Fitting a minibinder to a HEAT repeat protein from Bacilli

A surface that mixes acidic side chains with aromatic rings and small hydrocarbon groups poses an awkward chemical problem. A binder gains by covering the nonpolar parts, but in doing so it pulls water away from the neighbouring carboxylates, and that cost has to be repaid. The target here, a HEAT repeat domain-containing protein from Bacilli, presents such a surface, built mostly from helices. All the structures are computed models, and every shift in binding is a prediction, not a measurement.

The target sequence is: MYEELDAVLSENSSDDSFYDDGVTYAEELLNDFTDPDWEKIFQNIHSKDDKWKVRLAYCIDDDLGINGLKLLLSMLGETDEVVEYVIDSLRSFNTEEYKEIISSNTQVVEKAQNLLKNASLPVKRVIEEFLLKQ

The starting design, a minibinder of 77 residues, is: SKAFRKKLRFLLMAIFRRIMKIAKLIAEGAEEHKEEIEEAKAELESAITGLYNSIMAKIEAGTLYEDLFGEDDDDEQ

Modelled complex:
């Protein structure tokens, strides 16, 4: 599944095309990930460009479970654009177990606070809502 | 719908990011950054077009209000 996901996230497609059709396929692939697929994505994510990581972050919600959460948290060291979308997707992880994992990650709160300094209006709304739950 | 609201939020974040980038580049020197400004303008146009198309599709379907304000469990299909 990883190789197929990598191909989808790497496509030189418009954002309109990806966020209508590609997202559905990428989410299906992620839901079918085996343990080797998870190992590959964690090993390779740091070598991918920002567009790839933004698209990945968009495809992750709490239905994907703990591996989805870990993958989002692994991207906290990326560029501000990537981290903005990571935080947006982290907002779906609302069970008490997930909230505790997120709030115990001191790096996530620090990153969110730093992003607020220059946040655009929609990003500010996302980050403020995220921080309110922490 | 949750998916529609997420797509709109993504596009709005992209639009504002590109506007802020263009404004900063102009303030630093429009002539020195001419190529970067043109690239950012193209990215901005793409994001605006995506937002427009997404909204127009919902208007044509007659579902804009429900998709903006409807409950999240409508996404279980």
């Amino acid at each position: 599944m990883y190789e197929e996901l990598d191909a989808v996230l790497s496509e030189n497609s418009s954002d309109d095309s990806f966020y209508d059709d590609g997202v559905t396929y990428a989410e299906e692939l992620l839901n079918d990930f085996t343990d080797p697929d998870w190992e590959k994505i964690f090993q390779n994510i740091h070598s991918k460009d920002d567009k790839w990581k933004v698209r990945l972050a968009y495809c992750i919600d709490d239905d994907l479970g703990i591996n989805g959460l870990k993958l989002l948290l692994s991207m906290l060291g990326e560029t501000d654009e990537v981290v903005e979308y990571v935080i947006d997707s982290l907002r779906s992880f609302n069970t008490e177990e997930y909230k505790e994992i997120i709030s115990s990650n001191t790096q996530v709160v620090e990153k969110a606070q730093n992003l607020l300094k220059n946040a655009s209006l929609p990003v500010k709304r996302v980050i403020e809502e995220f921080l309110l739950k922490q | 719908s949750k998916a529609f609201r997420k797509k709109l939020r993504f596009l709005l974040m992209a639009i504002f990011r590109r506007i802020m980038k263009i404004a900063k580049l102009i303030a630093e020197g429009a002539e020195e950054h001419k190529e970067e400004i043109e690239e950012a303008k193209a990215e901005l146009e793409s994001a605006i077009t995506g937002l427009y198309n997404s909204i127009m599709a919902k208007i044509e379907a007659g579902t804009l209000y429900e998709d903006l304000f409807g409950e999240d469990d409508d996404d279980e299909q």

The binder meets the target with its first helix. Each mutant is made from the best design so far and compared with it, and its replacements are carried forward only if it is predicted to bind better.

The first mutant combines K6R, K7H and A14Y. In the starting design, Lys6 rests against the target's Tyr58 and hydrogen-bonds to its backbone. Lys7 forms salt bridges with the target's Asp16 and Asp20 and lies against its Tyr19, while Ala14 just grazes the target's Tyr85. This mutant is predicted to bind more weakly. It cannot be placed reliably on the target, so its contacts are unknown. Histidine is shorter than lysine and mostly uncharged, which may cost the salt bridges, though either of the other replacements could contribute.

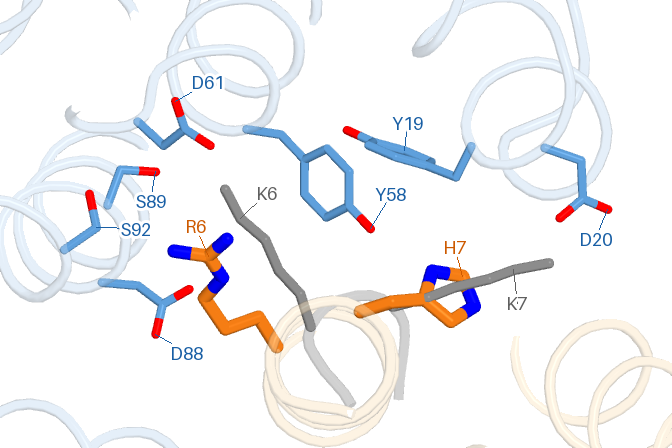
K7H and K6R are overlaid on the earlier pose near the target's Tyr19, Asp20 and Tyr58, with old side chains in gray, new ones in orange and target residues in blue. Dashes in these pictures mark polar contacts in a single prediction; the text goes by what most predictions agree on, which may be fewer bonds.

The next mutant pairs K7Y with M13Y. Lys7 serves the acidic pair just described, and Met13 nestles among the target's Glu84, Tyr85, Pro122 and Val123. Predicted binding is much worse, and no dependable arrangement of the complex emerges. Tyrosine removes a positive charge at position 7, and at position 13 it may push a hydroxyl into a largely nonpolar hollow.

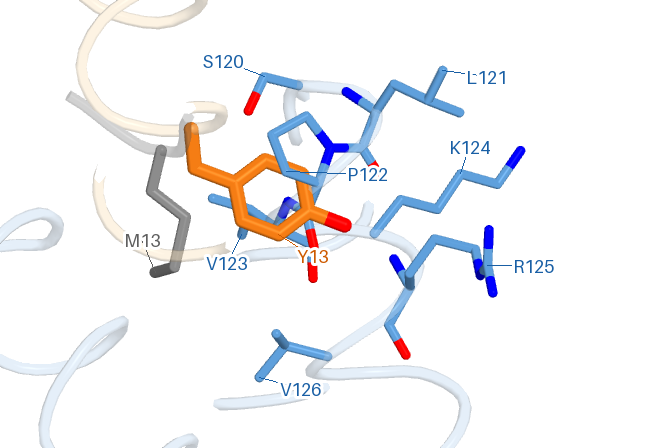
M13Y is overlaid on the earlier pose beside the target's Pro122, Val123 and Val126.

L12F and R17E alter a leucine that leans on the target's Pro122 and an arginine that runs along the target's Glu81 to pair with its Glu84. The mutant is predicted to bind far more weakly. Its position is uncertain, but repulsion is a plausible cause, since R17E would set a carboxylate beside both glutamates.

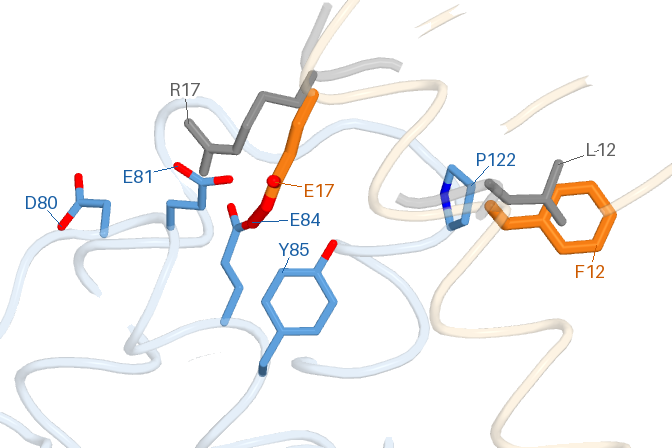
R17E and L12F are shown with the target's Glu81, Glu84 and Pro122.

In the mutant carrying K7R and R18L, the old residues both make salt bridges, Lys7 with the target's Asp16 and Asp20, and Arg18 with its Glu81. The prediction is for about the same binding, so the starting design stays. Arg7 reproduces the lysine's contacts, while Leu18 finds no lasting partner. Arginine seems a workable substitute at position 7, and the bridge from position 18 appears dispensable, although opposing effects could be cancelling.

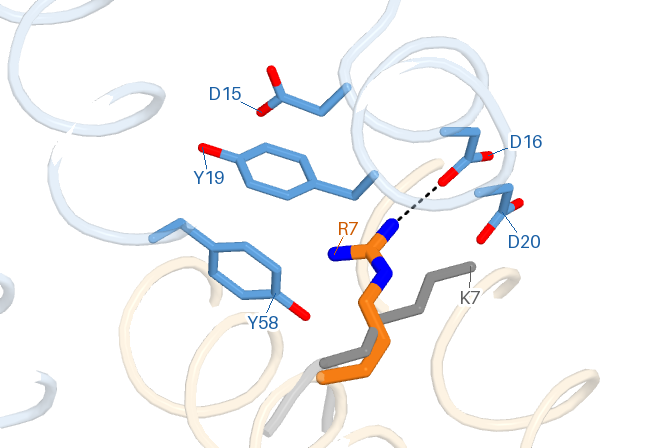
K7R appears among the target's Asp16, Tyr19, Asp20 and Tyr58.

F10I, L12R and R17N come together. Phe10 sits in a cluster of target rings, Tyr19, Tyr58 and Tyr85, while Leu12 covers the target's Pro122 and Arg17 pairs with its Glu84. Much weaker binding is predicted, with no trustworthy model of the new contacts. Each replacement could hurt: isoleucine lacks a flat aromatic face, arginine brings charge to a nonpolar contact, and asparagine cannot form a salt bridge.

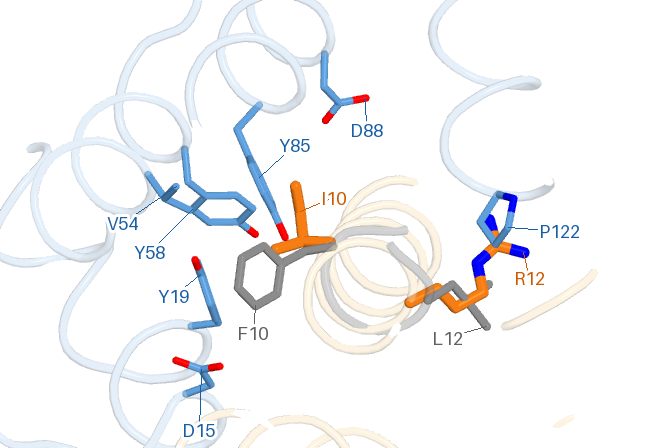
F10I and L12R are drawn with the target's Tyr19, Tyr58, Tyr85 and Pro122.

Another mutant joins R9F to F10Y. Arg9 makes a salt bridge with the target's Asp88 and touches its Val126, but also lies near the like charge of its Arg91. Phe10 occupies the tyrosine cluster. This pair is predicted to bind far worse, and its placement is unresolved. Losing the bridge may outweigh any relief from repulsion, or the cluster may have no room for an added hydroxyl.

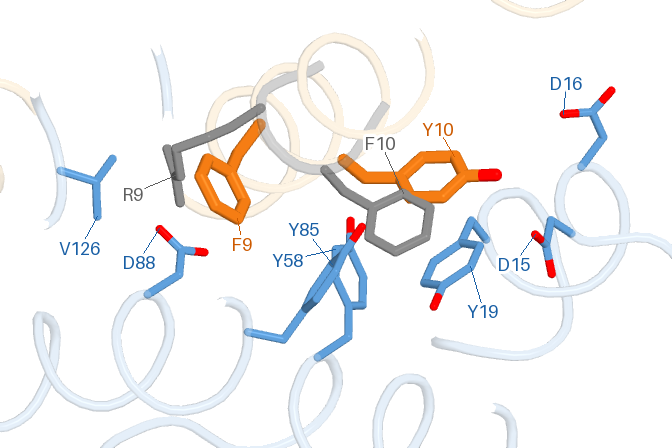
F10Y and R9F are seen near the target's Tyr19, Tyr58, Tyr85 and Asp88.

R9M, F10L and R17A replace the ring in that cluster and the arginines that pair with the target's Asp88 and Glu84. Predicted binding falls steeply. No reliable structure shows why, but the result suggests that generic nonpolar side chains cannot stand in for this combination of charge pairing and aromatic shape.

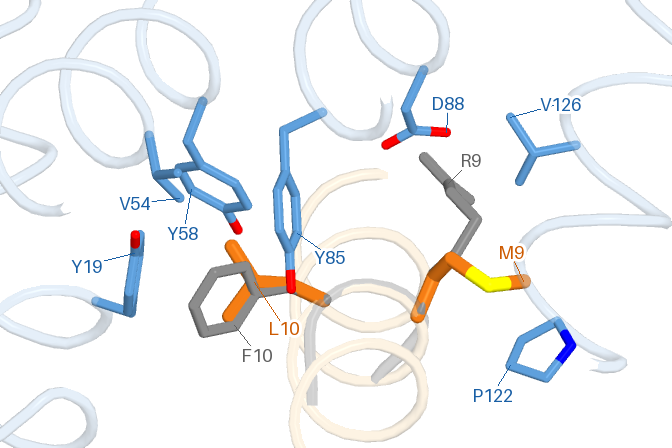
F10L and R9M are shown with the target's Tyr58, Tyr85, Asp88 and Val126.

With M13R and F16Y, the changes centre on the target's Pro122. Met13 touches it from within the hollow, and the binder's Phe16 covers both it and the target's loop residue Ser120. The mutant is expected to bind much more weakly, and the model leaves its contacts undetermined. Burying arginine's charge at position 13 could be costly even with the target's Glu84 nearby, though the effect of F16Y cannot be separated out.

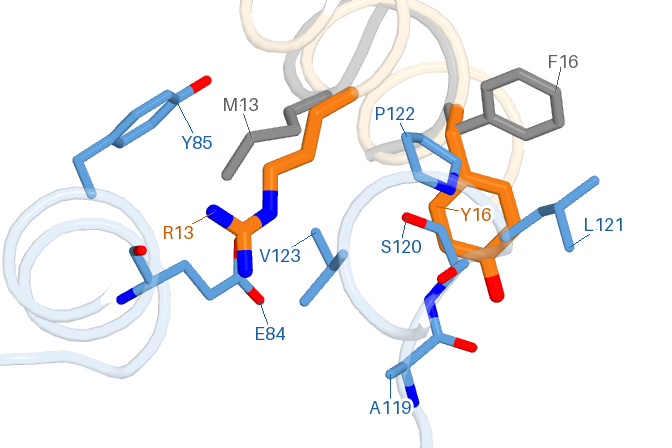
M13R and F16Y are overlaid on the earlier pose near the target's Glu84, Ser120 and Pro122.

The combination of F10I, M13Y and F16V runs along the binder's nonpolar face, from the target's tyrosine cluster through the hollow to its Ser120 and Pro122. It is predicted to bind far worse and has no well-defined position on the target. Isoleucine and valine branch close to the backbone, so they suit a helix less well and probably cover less surface than the rings they replace. Tyr13 may add to the difficulty.

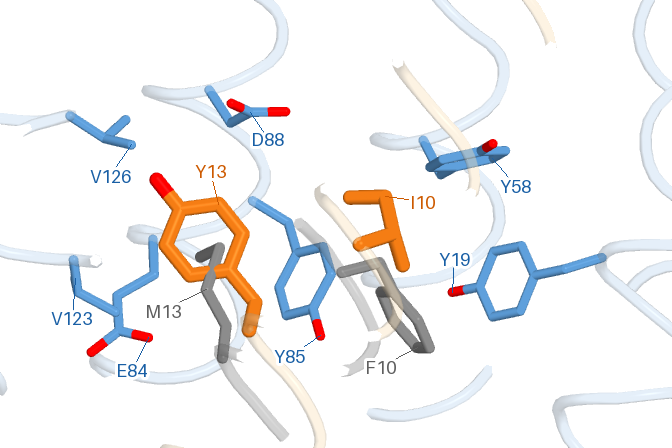
M13Y and F10I appear with the target's Tyr19, Tyr58, Tyr85 and Val123.

K7R now comes with R18Q, again replacing the lysine that bridges to the target's Asp16 and Asp20 and the arginine that bridges to its Glu81. This mutant is predicted to bind more tightly and becomes the best design so far, carrying both replacements forward. Arg7 keeps the target's Asp16 and Tyr19 as partners but lacks the bridge to its Asp20, and Gln18 makes no persistent contact. The contacts do not explain the gain. Only position 18 differs from the earlier K7R mutant, so glutamine seems preferable to leucine there, at least in this background.

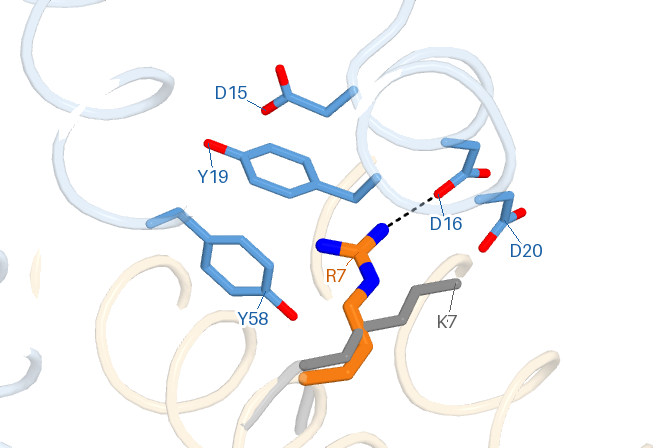
K7R is drawn beside the target's Asp16, Tyr19 and Asp20.

R7N and F16H change the arginine now lying against the target's Asp16 and Tyr19, along with the ring over its Ser120 and Pro122. A large loss of binding is predicted, and the complex cannot be modelled with confidence. Asparagine is short and neutral, and histidine is more polar than phenylalanine, so both ends of the interface may suffer.

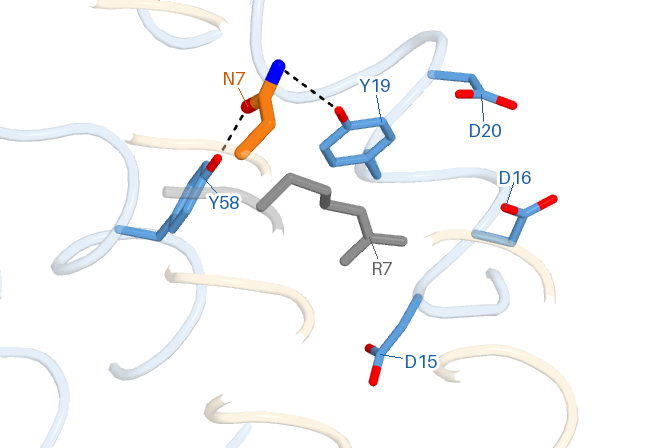
R7N is shown near the target's Asp16, Tyr19 and Tyr58.

Next come L11R and M13F. Leu11 has no regular contact with the target, whereas Met13 occupies the hollow lined by the target's Glu84, Tyr85, Pro122 and Val123. The mutant is predicted to bind better, and both replacements are kept. Arg11 forms a salt bridge with the target's Asp16 and rests on its Tyr19. Phe13 retains the methionine's neighbours and also reaches the target's Val126, which Arg9 gives up. Elsewhere, Lys6 gains hydrogen bonds to the target's Ser89 and the backbone of its Ile60, and the backbone of the binder's Ala3 bonds to the target's Tyr58. The added charge pair, a better-filled hollow or both could account for the improvement.

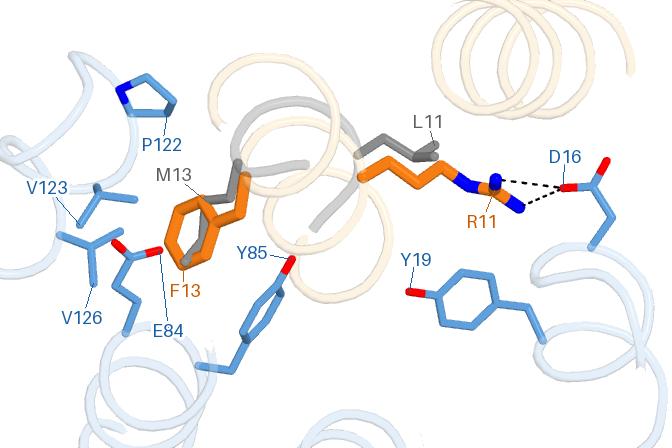
M13F and L11R are shown with the target's Asp16, Tyr19, Tyr85, Pro122 and Val126.

R11N, L12V and R17H act on the binder's partners for the target's Asp16, Pro122 and Glu84, respectively. The result is far weaker predicted binding. Val12 still touches the proline and His17 still lies against the target's Glu81, but the salt bridges from positions 11 and 17 are gone. Their loss is the likeliest explanation, even though Arg7 picks up a bridge to the target's Asp20.

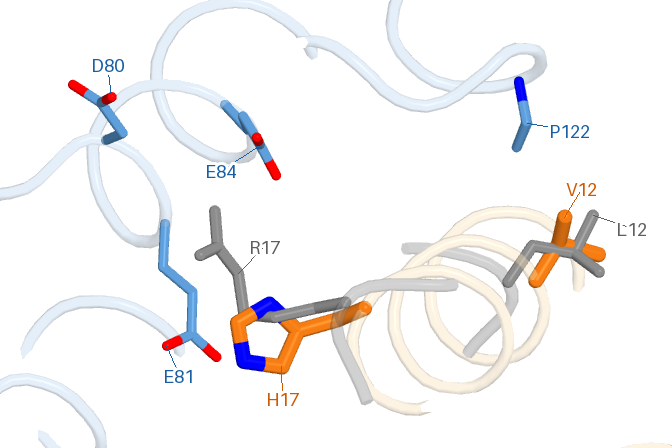
R17H and L12V appear beside the target's Glu81, Glu84 and Pro122.

A3M, Q18L and A40L form the following mutant. Ala3 hydrogen-bonds through its backbone to the target's Tyr58, while neither Gln18 nor Ala40, in the binder's second helix, stays in touch with the target. Tighter binding is predicted, and all three replacements enter the best design so far. Met3 only brushes that tyrosine, and neither leucine engages the target, although the binder's Lys21 gains a salt bridge to the target's Glu81. The new side chains' own contacts offer little explanation. An indirect effect on the binder's helices is possible, but no single replacement can be credited.

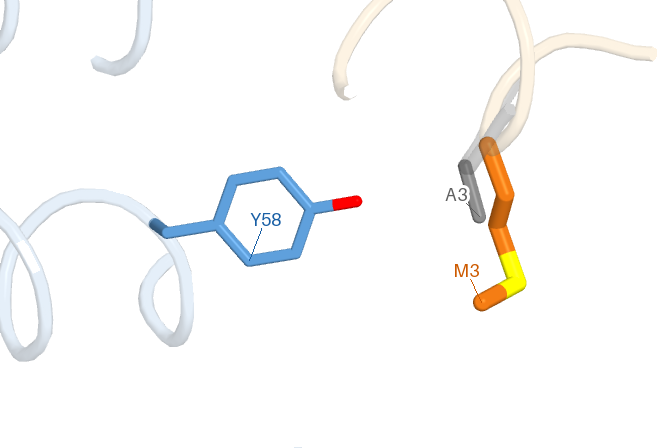
A3M is shown next to the target's Tyr58.

R9D and L12V replace the arginine paired with the target's Asp88 and the leucine on its Pro122. This mutant is predicted to bind much worse, with no settled placement. Valine preserved the proline contact in an earlier mutant, so suspicion falls mainly on Asp9, which would face a like charge in the target's Asp88. Valine is not cleared, however, since that earlier mutant also fared poorly.

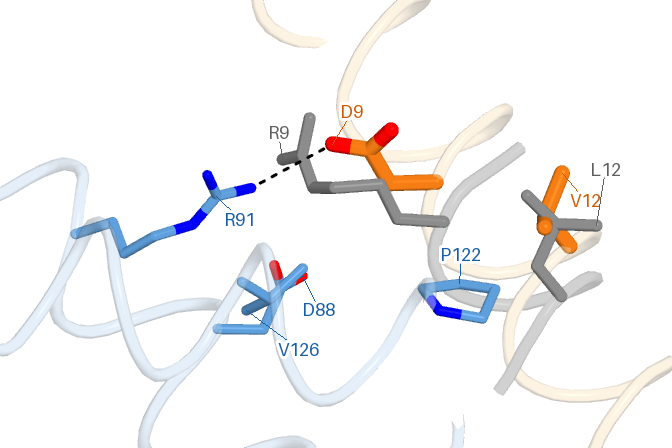
R9D and L12V are drawn with the target's Asp88, Arg91 and Pro122.

K6E is coupled with R17Q. Lys6 donates hydrogen bonds to the target's Ser89 and to the backbone of its Tyr58 and Ile60, and Arg17 bridges to its Glu84. The prediction is for far weaker binding, and the new contacts cannot be established. A glutamate side chain cannot donate those bonds and glutamine lacks arginine's charge. Together they also make the binder more negative, which probably suits this acidic site badly.

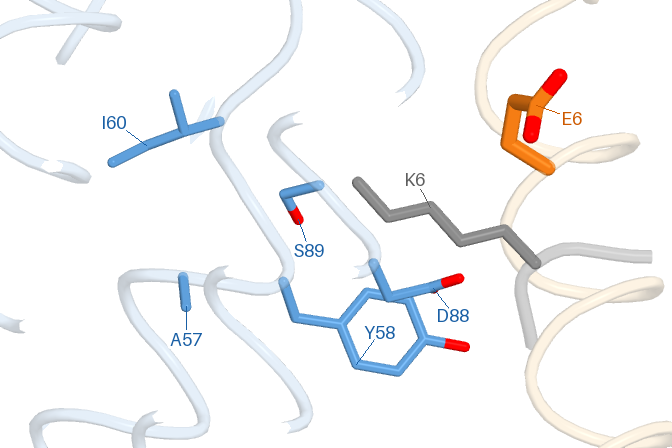
K6E is seen among the target's Tyr58, Ile60, Asp88 and Ser89.

R7M and F13V alter Arg7, which pairs with the target's Asp16 and lies on its Tyr19 and Tyr58, and Phe13, which fills the hollow. The mutant is predicted to bind much more weakly. Met7 keeps the tyrosine contacts but has no salt bridge, and Val13 reaches only the target's Tyr85 and Val123. Phe10 also parts from the target's Tyr19, and Leu12 from its Pro122. A lost charge and an underfilled hollow may together loosen the fit of the helix.

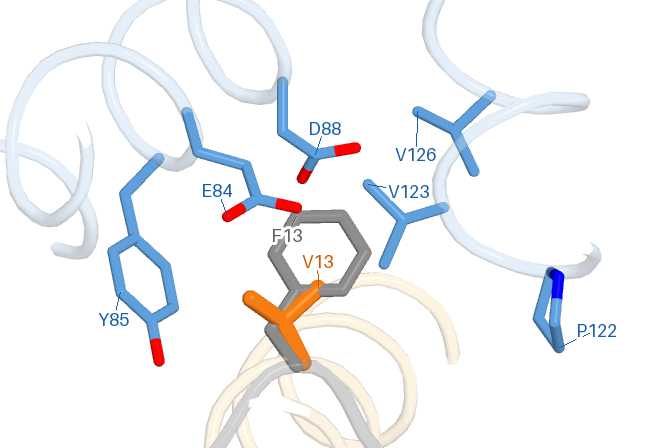
F13V is shown with the target's Glu84, Tyr85, Pro122, Val123 and Val126.

The best design overall carries A3M, K7R, L11R, M13F, R18L and A40L relative to the start, with position 18 having passed through glutamine. It is predicted to bind far more tightly than the starting design, and its interface is modelled with confidence.

Its sequence is: SKMFRKRLRFRLFAIFRLIMKIAKLIAEGAEEHKEEIEELKAELESAITGLYNSIMAKIEAGTLYEDLFGEDDDDEQ

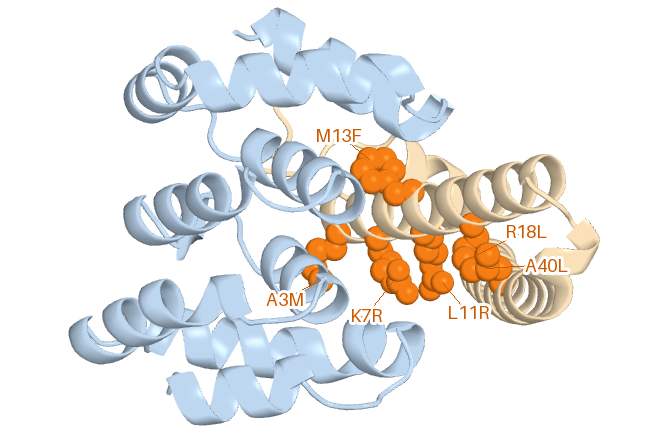
The whole final complex has the target in pale blue and the binder in pale orange, with side chains that differ from the start as orange spheres.

Against this target, the predictions favor a helix with an aromatic centre flanked by long, positively charged side chains. Phenylalanine at binder position 10 fits the target's Tyr19, Tyr58 and Tyr85, and another at position 13 fills the hollow between its Tyr85, Pro122, Val123 and Val126. The binder's Leu12, Phe16 and Met20 extend the cover over the target's Ser120 and Pro122. Around this core, the favored pairings are arginines at positions 7 and 11 for the target's Asp16, at 9 for its Asp88 and at 17 for its Glu84, with Lys21 meeting its Glu81. Lysine at position 6 supplies hydrogen bonds to the target's backbone, while position 18 needs no charge.

The predictions disfavor acidic residues at binder positions 6, 9 and 17, and neutral ones in place of those paired arginines. They also disfavor smaller branched side chains, tyrosine or other polar groups at positions 10, 13 and 16. Because every mutant combines replacements, these preferences are firmer as an overall pattern than as rules for any single position.